User: A tyrosine sits in a loop of my target, a SAM-dependent methyltransferase from Bacteroidota. How does this nanobody meet it?

Target: MENKNHLPELDKDYWNNRWLAGATGWDVGYATPPIVQFMQQVPDKNIAILIPGCGNAYEAAALLNLGFTNLTLIDIAPAAVANLQQLFGNQVTAVCTNFFHYEGSYDLVLEQTFFCALNPSLRKNYVAKMHQLLNTNGKLAGVLFSTRFPDPGPPFGGTKPEYRQLFWSGFKIIHLEACYNSIPQRKGRELFIELIKK

Starting nanobody: QVQLQESGGGLVQAGGSLRLSCAASGTTEDIVFMGWYRQAPGKERELVAGISFDDITIYADSVKGRFTISRDNAKNTVYLQMNSLKPEDTAVYYCAVKKLRPDNPYEATQYWGQGTQVTVSS

Structure prediction before any mutation:
């Protein structure tokens, strides 16, 4: 679904033009330590994993290094997907698609910088789609921002009570808590989520 | 401000090796990524290899097993050891670093070197 009600419009063209122009400041070049550390504790390397909105997919590189073999990366921007295909080849499945129309079934979906890139009006749709994409007992895990940003988004932030209310009905909340292992520059601004599909 | 000084490119026969280096100078605090991109004629610039501040590496599929990235933190220098070179590796190779913005740690500024030509003859 394209969002045409905001300036800038946060649709396929918006994100693709950002990638083509190299205006990708959010793509910081490392896999976030909270996700890497979480994945180090996952013993089954064959589970089906989805990473939506993953540009250069530094999380994906970290997961391949940890031995995970069943990775799917999706992004709405054709330029981002082309980069992933060039980078990873057959090591991952890379799909250019709108997340809200995507169909699949996964044991784990990893969230980093995708939720915060969506217009907040789409947050309920995000939750519904994540629920649909997960297998029985599947997990949504990752990092959400626990701060509000002074500039118009993206990124868009939120608070722990807001996120709890958003996920409560569809997910069993295992963790929704401050990250203890954020990089120093981000301390106090990140929440780790670990949510099991009800 | 970060300045990047690259060296090590050149002409080499297929199967040969080259070692690229790139030294970062200036305000190097908060560099979180150092890496190499390449651009062949008529192609888009692509990531070849990178290394993060915590030593997690990324390699393009086309170079995995042949290229090795490493760094020397004391010198703020990144190296790309390029073995078993193929004519398809011919490109301009660019050093790049990403530095977190001092005013917004959720964004990084990417700095580029001038590029060094690597030509692999058959």
């Amino acid at each position: 679904m394209e969002n045409k009600n905001h300036l800038p419009e946060l649709d396929k063209d918006y994100w693709n033009n950002r990638w083509l122009a190299g205006a990708t400041g959010w793509d910081v070049g490392y896999a976030t330590p909270p996700i890497v550390q979480f994945m180090q504790q996952v013993p089954d390397k064959n589970i089906a994993i989805l990473i939506p909105g993953c540009g250069n997919a530094y999380e994906a590189a970290a997961l391949l290094n940890l031995g995970f073999t069943n990775l799917t990366l999706i992004d709405i921007a054709p330029a981002a997907v082309a980069n992933l295909q060039q980078l990873f080849g057959n090591q991952v499945t890379a799909v250019c698609t709108n997340f809200f129309h995507y169909e699949g079934s996964y044991d784990l979906v990893l969230e980093q910088t995708f939720f915060c890139a969506l217009n907040p009006s789409l947050r309920k749709n995000y939750v519904a789609k994540m629920h649909q994409l997960l297998n029985t007992n599947g997990k949504l895990a990752g990092v959400l921002f626990s701060t509000r940003f002074p500039d118009p988004g993206p990124p868009f932030g939120g608070t722990k009570p807001e996120y709890r209310q958003l996920f409560w009905s569809g997910f069993k909340i295992i963790h929704l808590e401050a990250c203890y292992n954020s990089i120093p520059q981000r301390k106090g601004r990140e929440l780790f989520i670990e949510l099991i599909k009800k | 401000q970060v300045q990047l000084q690259e060296s090590g490119g050149g002409l080499v026969q297929a199967g040969g090796s080259l070692r690229l280096s790139c030294a970062a100078s200036g305000t190097t605090e908060d560099i979180v990524f150092m890496g190499w991109y390449r651009q062949a004629p008529g192609k888009e610039r692509e990531l070849v290899a990178g290394i993060s501040f915590d030593d997690i590496t990324i390699y393009a599929d086309s170079v995995k097993g042949r290229f090795t990235i490493s760094r020397d933190n004391a010198k703020n220098t990144v190296y790309l050891q390029m073995n078993s070179l193929k004519p398809e590796d011919t490109a301009v190779y660019y050093c790049a670093v990403k530095k977190l913005r001092p005013d917004n740690p959720y964004e990084a500024t990417q700095y580029w070197g001038q590029g060094t030509q690597v030509t692999v003859s058959s």

Advisor: That is target Y30, touched by binder V32, S52 and F53, numbering sequentially along each chain. CDR2 and the framework also meet nearby helices, while CDR3 lies across loops. All structures and binding effects here are computed, not measured.

User: The first trial is V32S+Y59D. In the starting design, our baseline, V32 packs against target Y30 and Y59 grazes target L87. What is the effect on binding?

Advisor: Predicted binding suffers badly. S32 keeps Y30 and hydrogen-bonds to the target's V28 backbone, but binder D61 loses its bond to target Q91. Placing D59 near another acid may contribute.

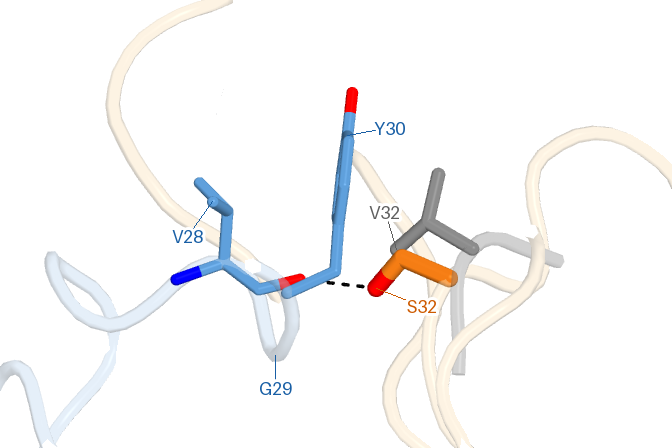
V32S beside target V28, G29 and Y30, with the old side chain gray, the new orange and the target blue. Here and below, any dashes link polar atoms that lie close in one sampled model; the text follows the consensus of the predictions, so the two can differ.

User: What is expected of I56Q+P105Q? I56 in CDR2 touches target V36 and A62; P105 in CDR3 touches target Q185 and R186, bonding to the latter through its backbone.

Advisor: Binding is likely improved, and this becomes the baseline. Q56 hydrogen-bonds to the target's A31 backbone, Q105 keeps Q185, and binder Y106 gains a backbone bond to R186. These polar contacts may help, though neither swap is isolated.

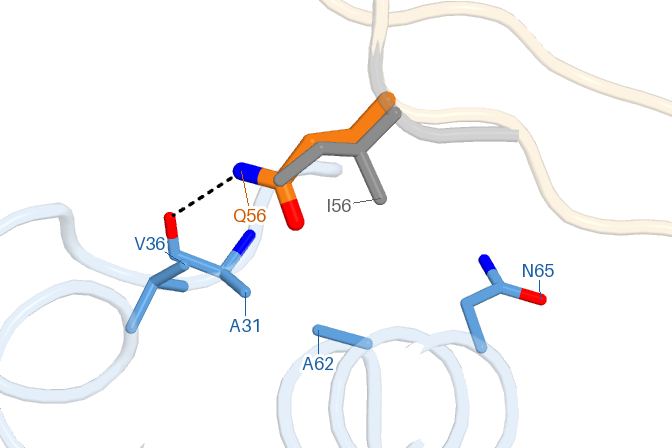
I56Q with target A31, V36, A62 and N65.

User: Q56 bonds to target A31, and Y59 skims target L87. Does Q56H+Y59W lose affinity?

Advisor: Yes, predicted affinity is lost. H56 only brushes target V36 and A62, and the larger W59 adds no real contact. The missing A31 bond is a plausible cause.

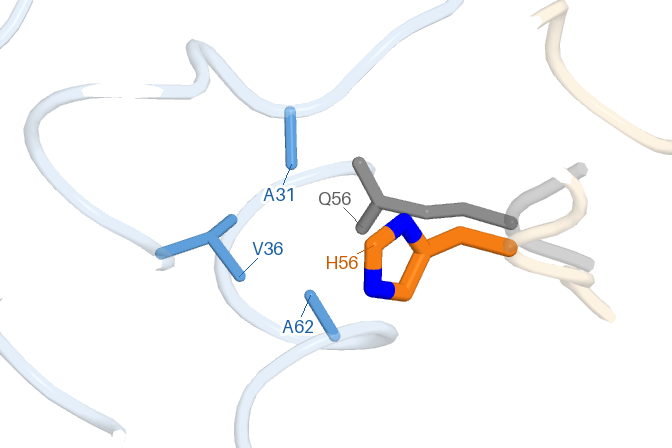
Q56H with target A31, V36 and A62.

User: How does Q105P+A108S affect binding? In CDR3, Q105 touches target Q185, while A108 rests on target V28 and pairs backbones with G25.

Advisor: Modelled binding suffers. S108 keeps alanine's contacts, and proline regains target R186 and adds R189, but binder Y106 loses its R186 bond. Proline's rigidity may hold the loop less favorably.

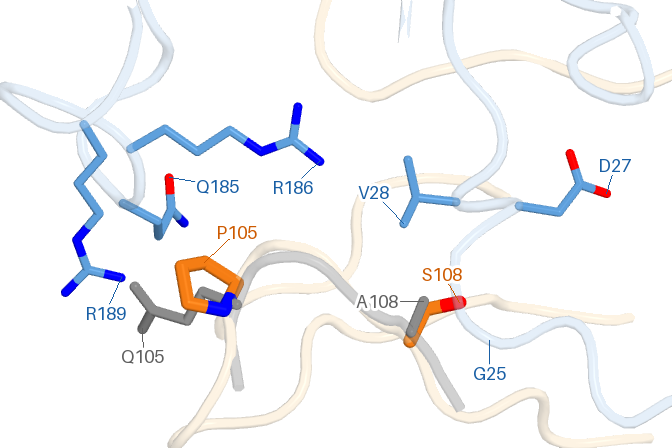
Q105P+A108S with target G25, D27, V28, Q185, R186 and R189.

User: What about Q56V+Y106F? Q56 bonds to target A31; Y106 in CDR3 lies against target F145, T147, F149, R186 and R189.

Advisor: Binding is likely impaired relative to the baseline. V56 touches target A62 but has no polar group for A31. F106 keeps the packing without the backbone bond to R186. Either lost bond could matter.

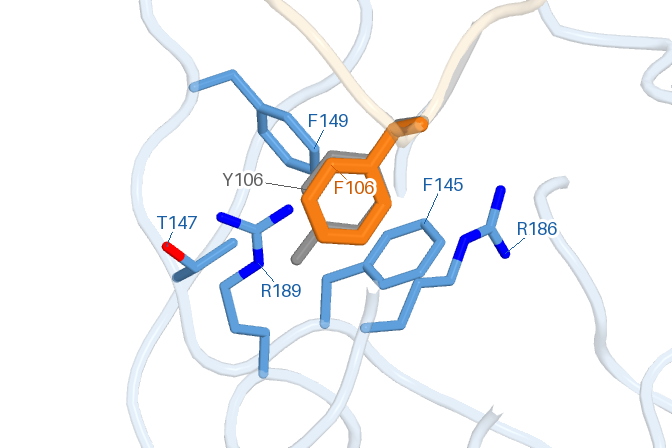
Y106F with target F145, T147, F149, R186 and R189.

User: Binder I58 packs against target Y58, A61 and L87. K98 in CDR3 forms a salt bridge with target D27, bonds to its backbone and to Y58, and touches V28. Does I58L+K98S cost affinity?

Advisor: Yes, the predicted loss is large, and no reliable binding arrangement emerges. Serine lacks lysine's charge and reach toward D27, though leucine's different branching could also fit the helices poorly.

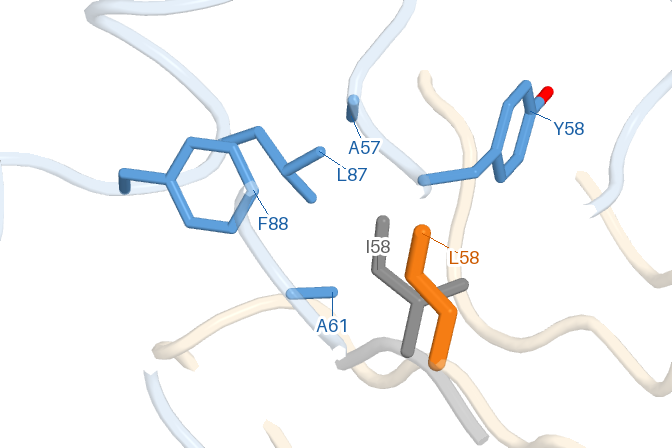
I58L with target A57, Y58, A61, L87 and F88.

User: F33 in CDR1 covers target G29, and L100 in CDR3 touches target V28 and Q185. What does F33L+L100I do?

Advisor: Computed binding deteriorates sharply, leaving the complex uncertain. Glycine exposes a flat stretch of backbone that may suit a ring better than leucine, but L100I could share the blame.

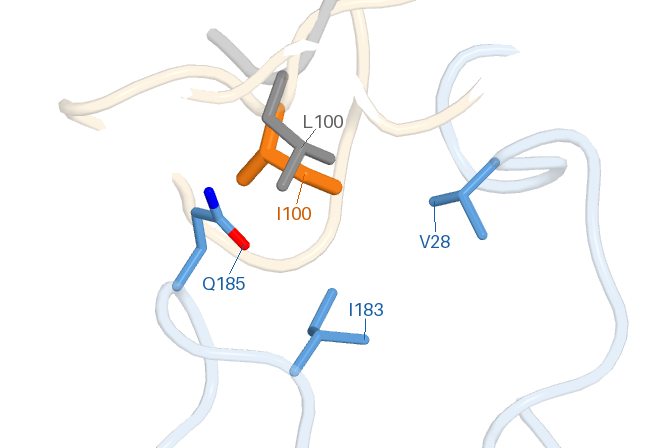
L100I with target V28, I183 and Q185.

User: How should F33I+A108S compare? F33 lies on target G29, and A108 meets target G25 and V28.

Advisor: Binding is likely far weaker, with no trustworthy placement. A108S retained its contacts earlier, so suspicion falls on losing the ring.

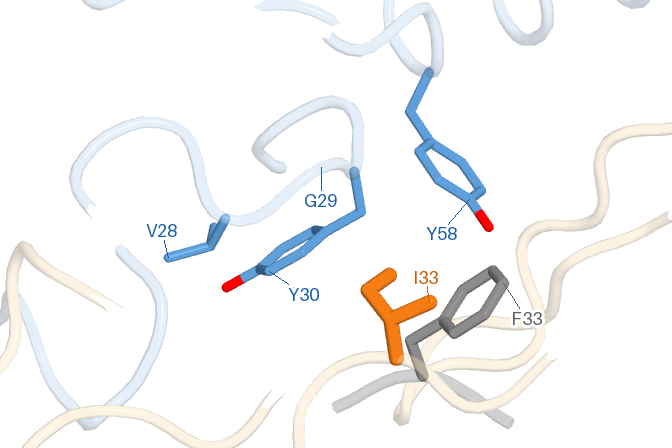
F33I with target V28, G29, Y30 and Y58.

User: In CDR2, S52 sits against target Y30, and Y59 grazes target L87. Is affinity lost with S52Y+Y59D?

Advisor: Yes, predicted affinity plunges, and the binder's position is unresolved. Tyrosine may crowd Y30, but Y59D also featured in the first trial's large drop.

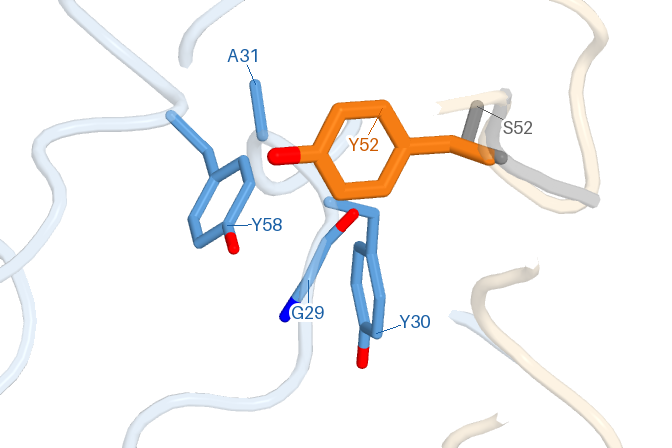
S52Y, laid onto the baseline pose, with target G29, Y30, A31 and Y58.

User: What is the effect of F33L+N104F? F33 covers target G29; N104 in CDR3 has no lasting target contact.

Advisor: Modelled binding suffers heavily, without a dependable structure. Leucine again may cover the glycine poorly, and the new ring at 104 evidently does not compensate.

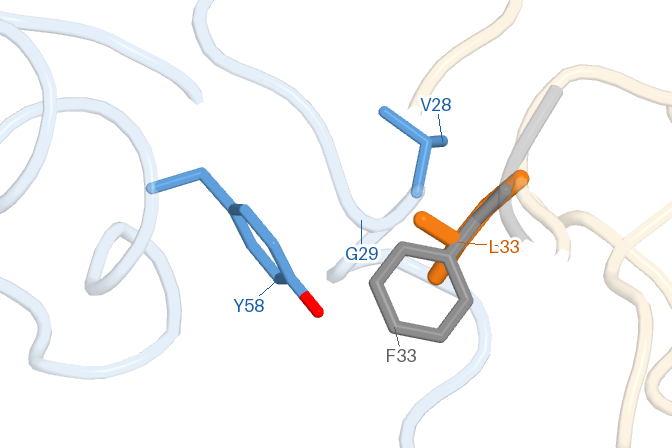
F33L with target V28, G29 and Y58.

User: What is the outlook for F33S+S52K? F33 and S52 touch neighboring target residues, G29 and Y30.

Advisor: Binding is likely much impaired, and no convincing complex forms. Removing a ring while adding a long, charged side chain may spoil the fit on both residues.

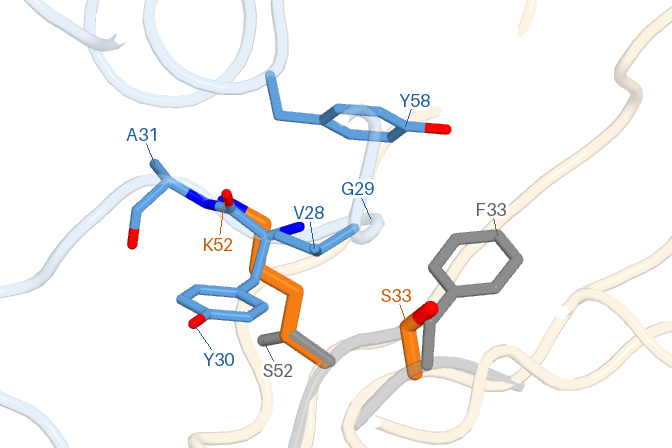
F33S+S52K, laid onto the baseline pose, with target V28, G29, Y30, A31 and Y58.

User: Y59 only brushes target L87, and D103 in CDR3 makes no steady contact. Does Y59F+D103K lose affinity?

Advisor: No, it gains predicted affinity and becomes the baseline. F59 still just brushes L87 and K103 has no regular partner, so the contacts do not explain the gain.

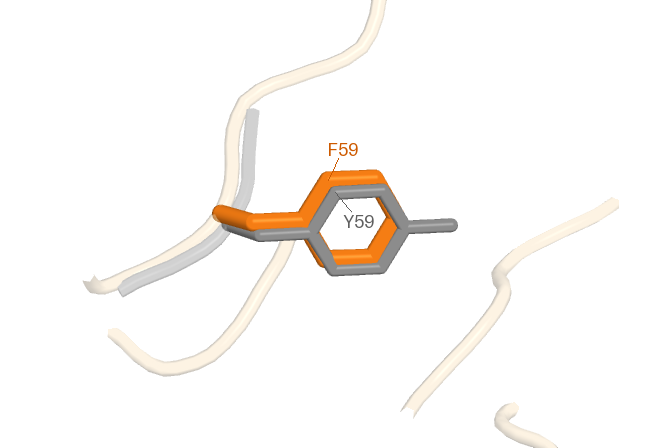
Y59F, with no target residue close enough to draw.

User: How does S52Y+F53A change binding? Both CDR2 residues touch target Y30, and F53 also reaches target I183.

Advisor: Predicted binding falls steeply, with no credible docking. Alanine probably cannot span Y30 and I183, and bulk at 52 may again be the problem.

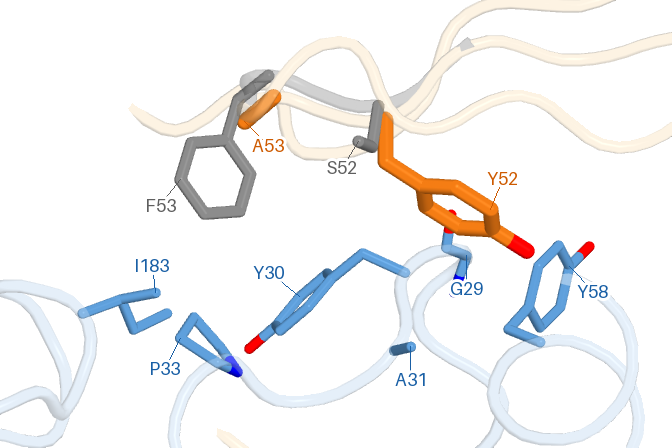
S52Y+F53A, laid onto the baseline pose, with target G29, Y30, A31, P33, Y58 and I183.

User: What is expected of F33Y+Y106M? F33 now touches target G29 and Y58. Y106 packs against target F145, T147, F149 and R189, and hydrogen-bonds to R186 and R189.

Advisor: Binding is likely impaired. Y33 keeps both contacts. M106 retains the phenylalanines and the R186 bond but loses T147 and the R189 bond, which may account for the decline.

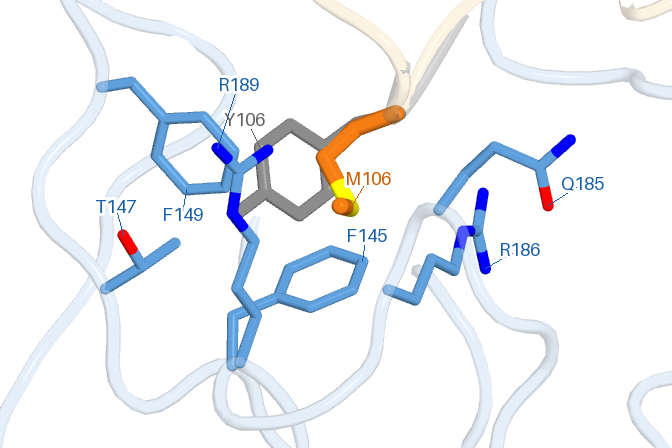
Y106M with target F145, T147, F149, Q185, R186 and R189.

User: Starting from those same F33 and Y106 contacts, does F33Y+Y106L lose affinity?

Advisor: Yes, computed affinity drops. Y33 holds its contacts, L106 gives up target T147 and the R189 bond, and binder S52 leaves target Y30. Tyrosine's polar ring may suit 106 better, although F33Y could be responsible in both trials.

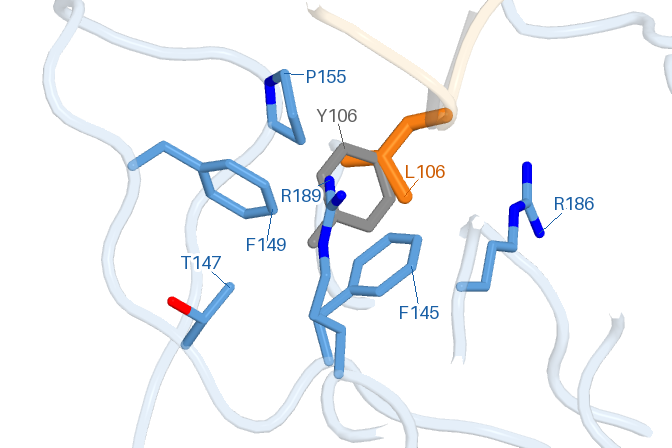
Y106L with target F145, T147, F149, P155, R186 and R189.

User: Which design comes out best?

Advisor: The one carrying I56Q+P105Q+Y59F+D103K, with a confidently modelled interface and better predicted binding than the start.

Final nanobody: QVQLQESGGGLVQAGGSLRLSCAASGTTEDIVFMGWYRQAPGKERELVAGISFDDQTIFADSVKGRFTISRDNAKNTVYLQMNSLKPEDTAVYYCAVKKLRPKNQYEATQYWGQGTQVTVSS

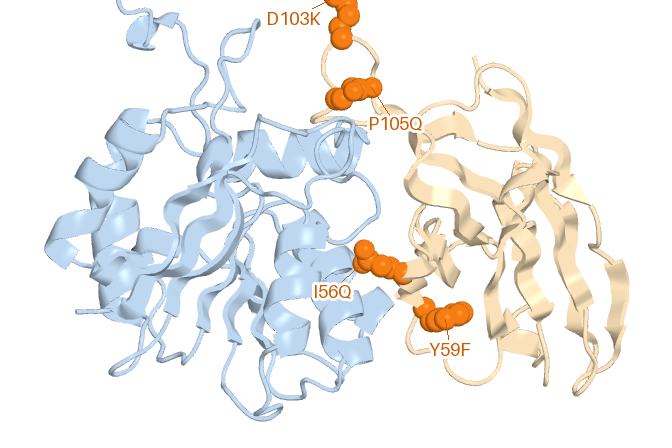
The final complex, target pale blue and binder pale orange, with changed side chains as orange spheres.

User: What does this target want from a binder?

Advisor: Since every swap came paired, individual preferences are inferences. Around target G29 and Y30, the predictions favor aromatic F33 and F53, hydrophobic V32 and small S52. They favor positive K98 against target D27, with L100 and A108 on target V28. Y106 offers a polar ring to target F145, F149 and R189, beside glutamine at 105. Q56 supplies a hydrogen bond to target A31, and hydrophobic I58 fits against the helices. Binder E46, D61 and K64 also bond to target Q86 or Q91, but go untested. F59 and K103 are favored together for unclear reasons.

The predictions argue against removing the ring at 33, adding bulk at 52, placing an acid at 59, shortening K98, or replacing Q56 or Y106 with side chains that lose their hydrogen bonds.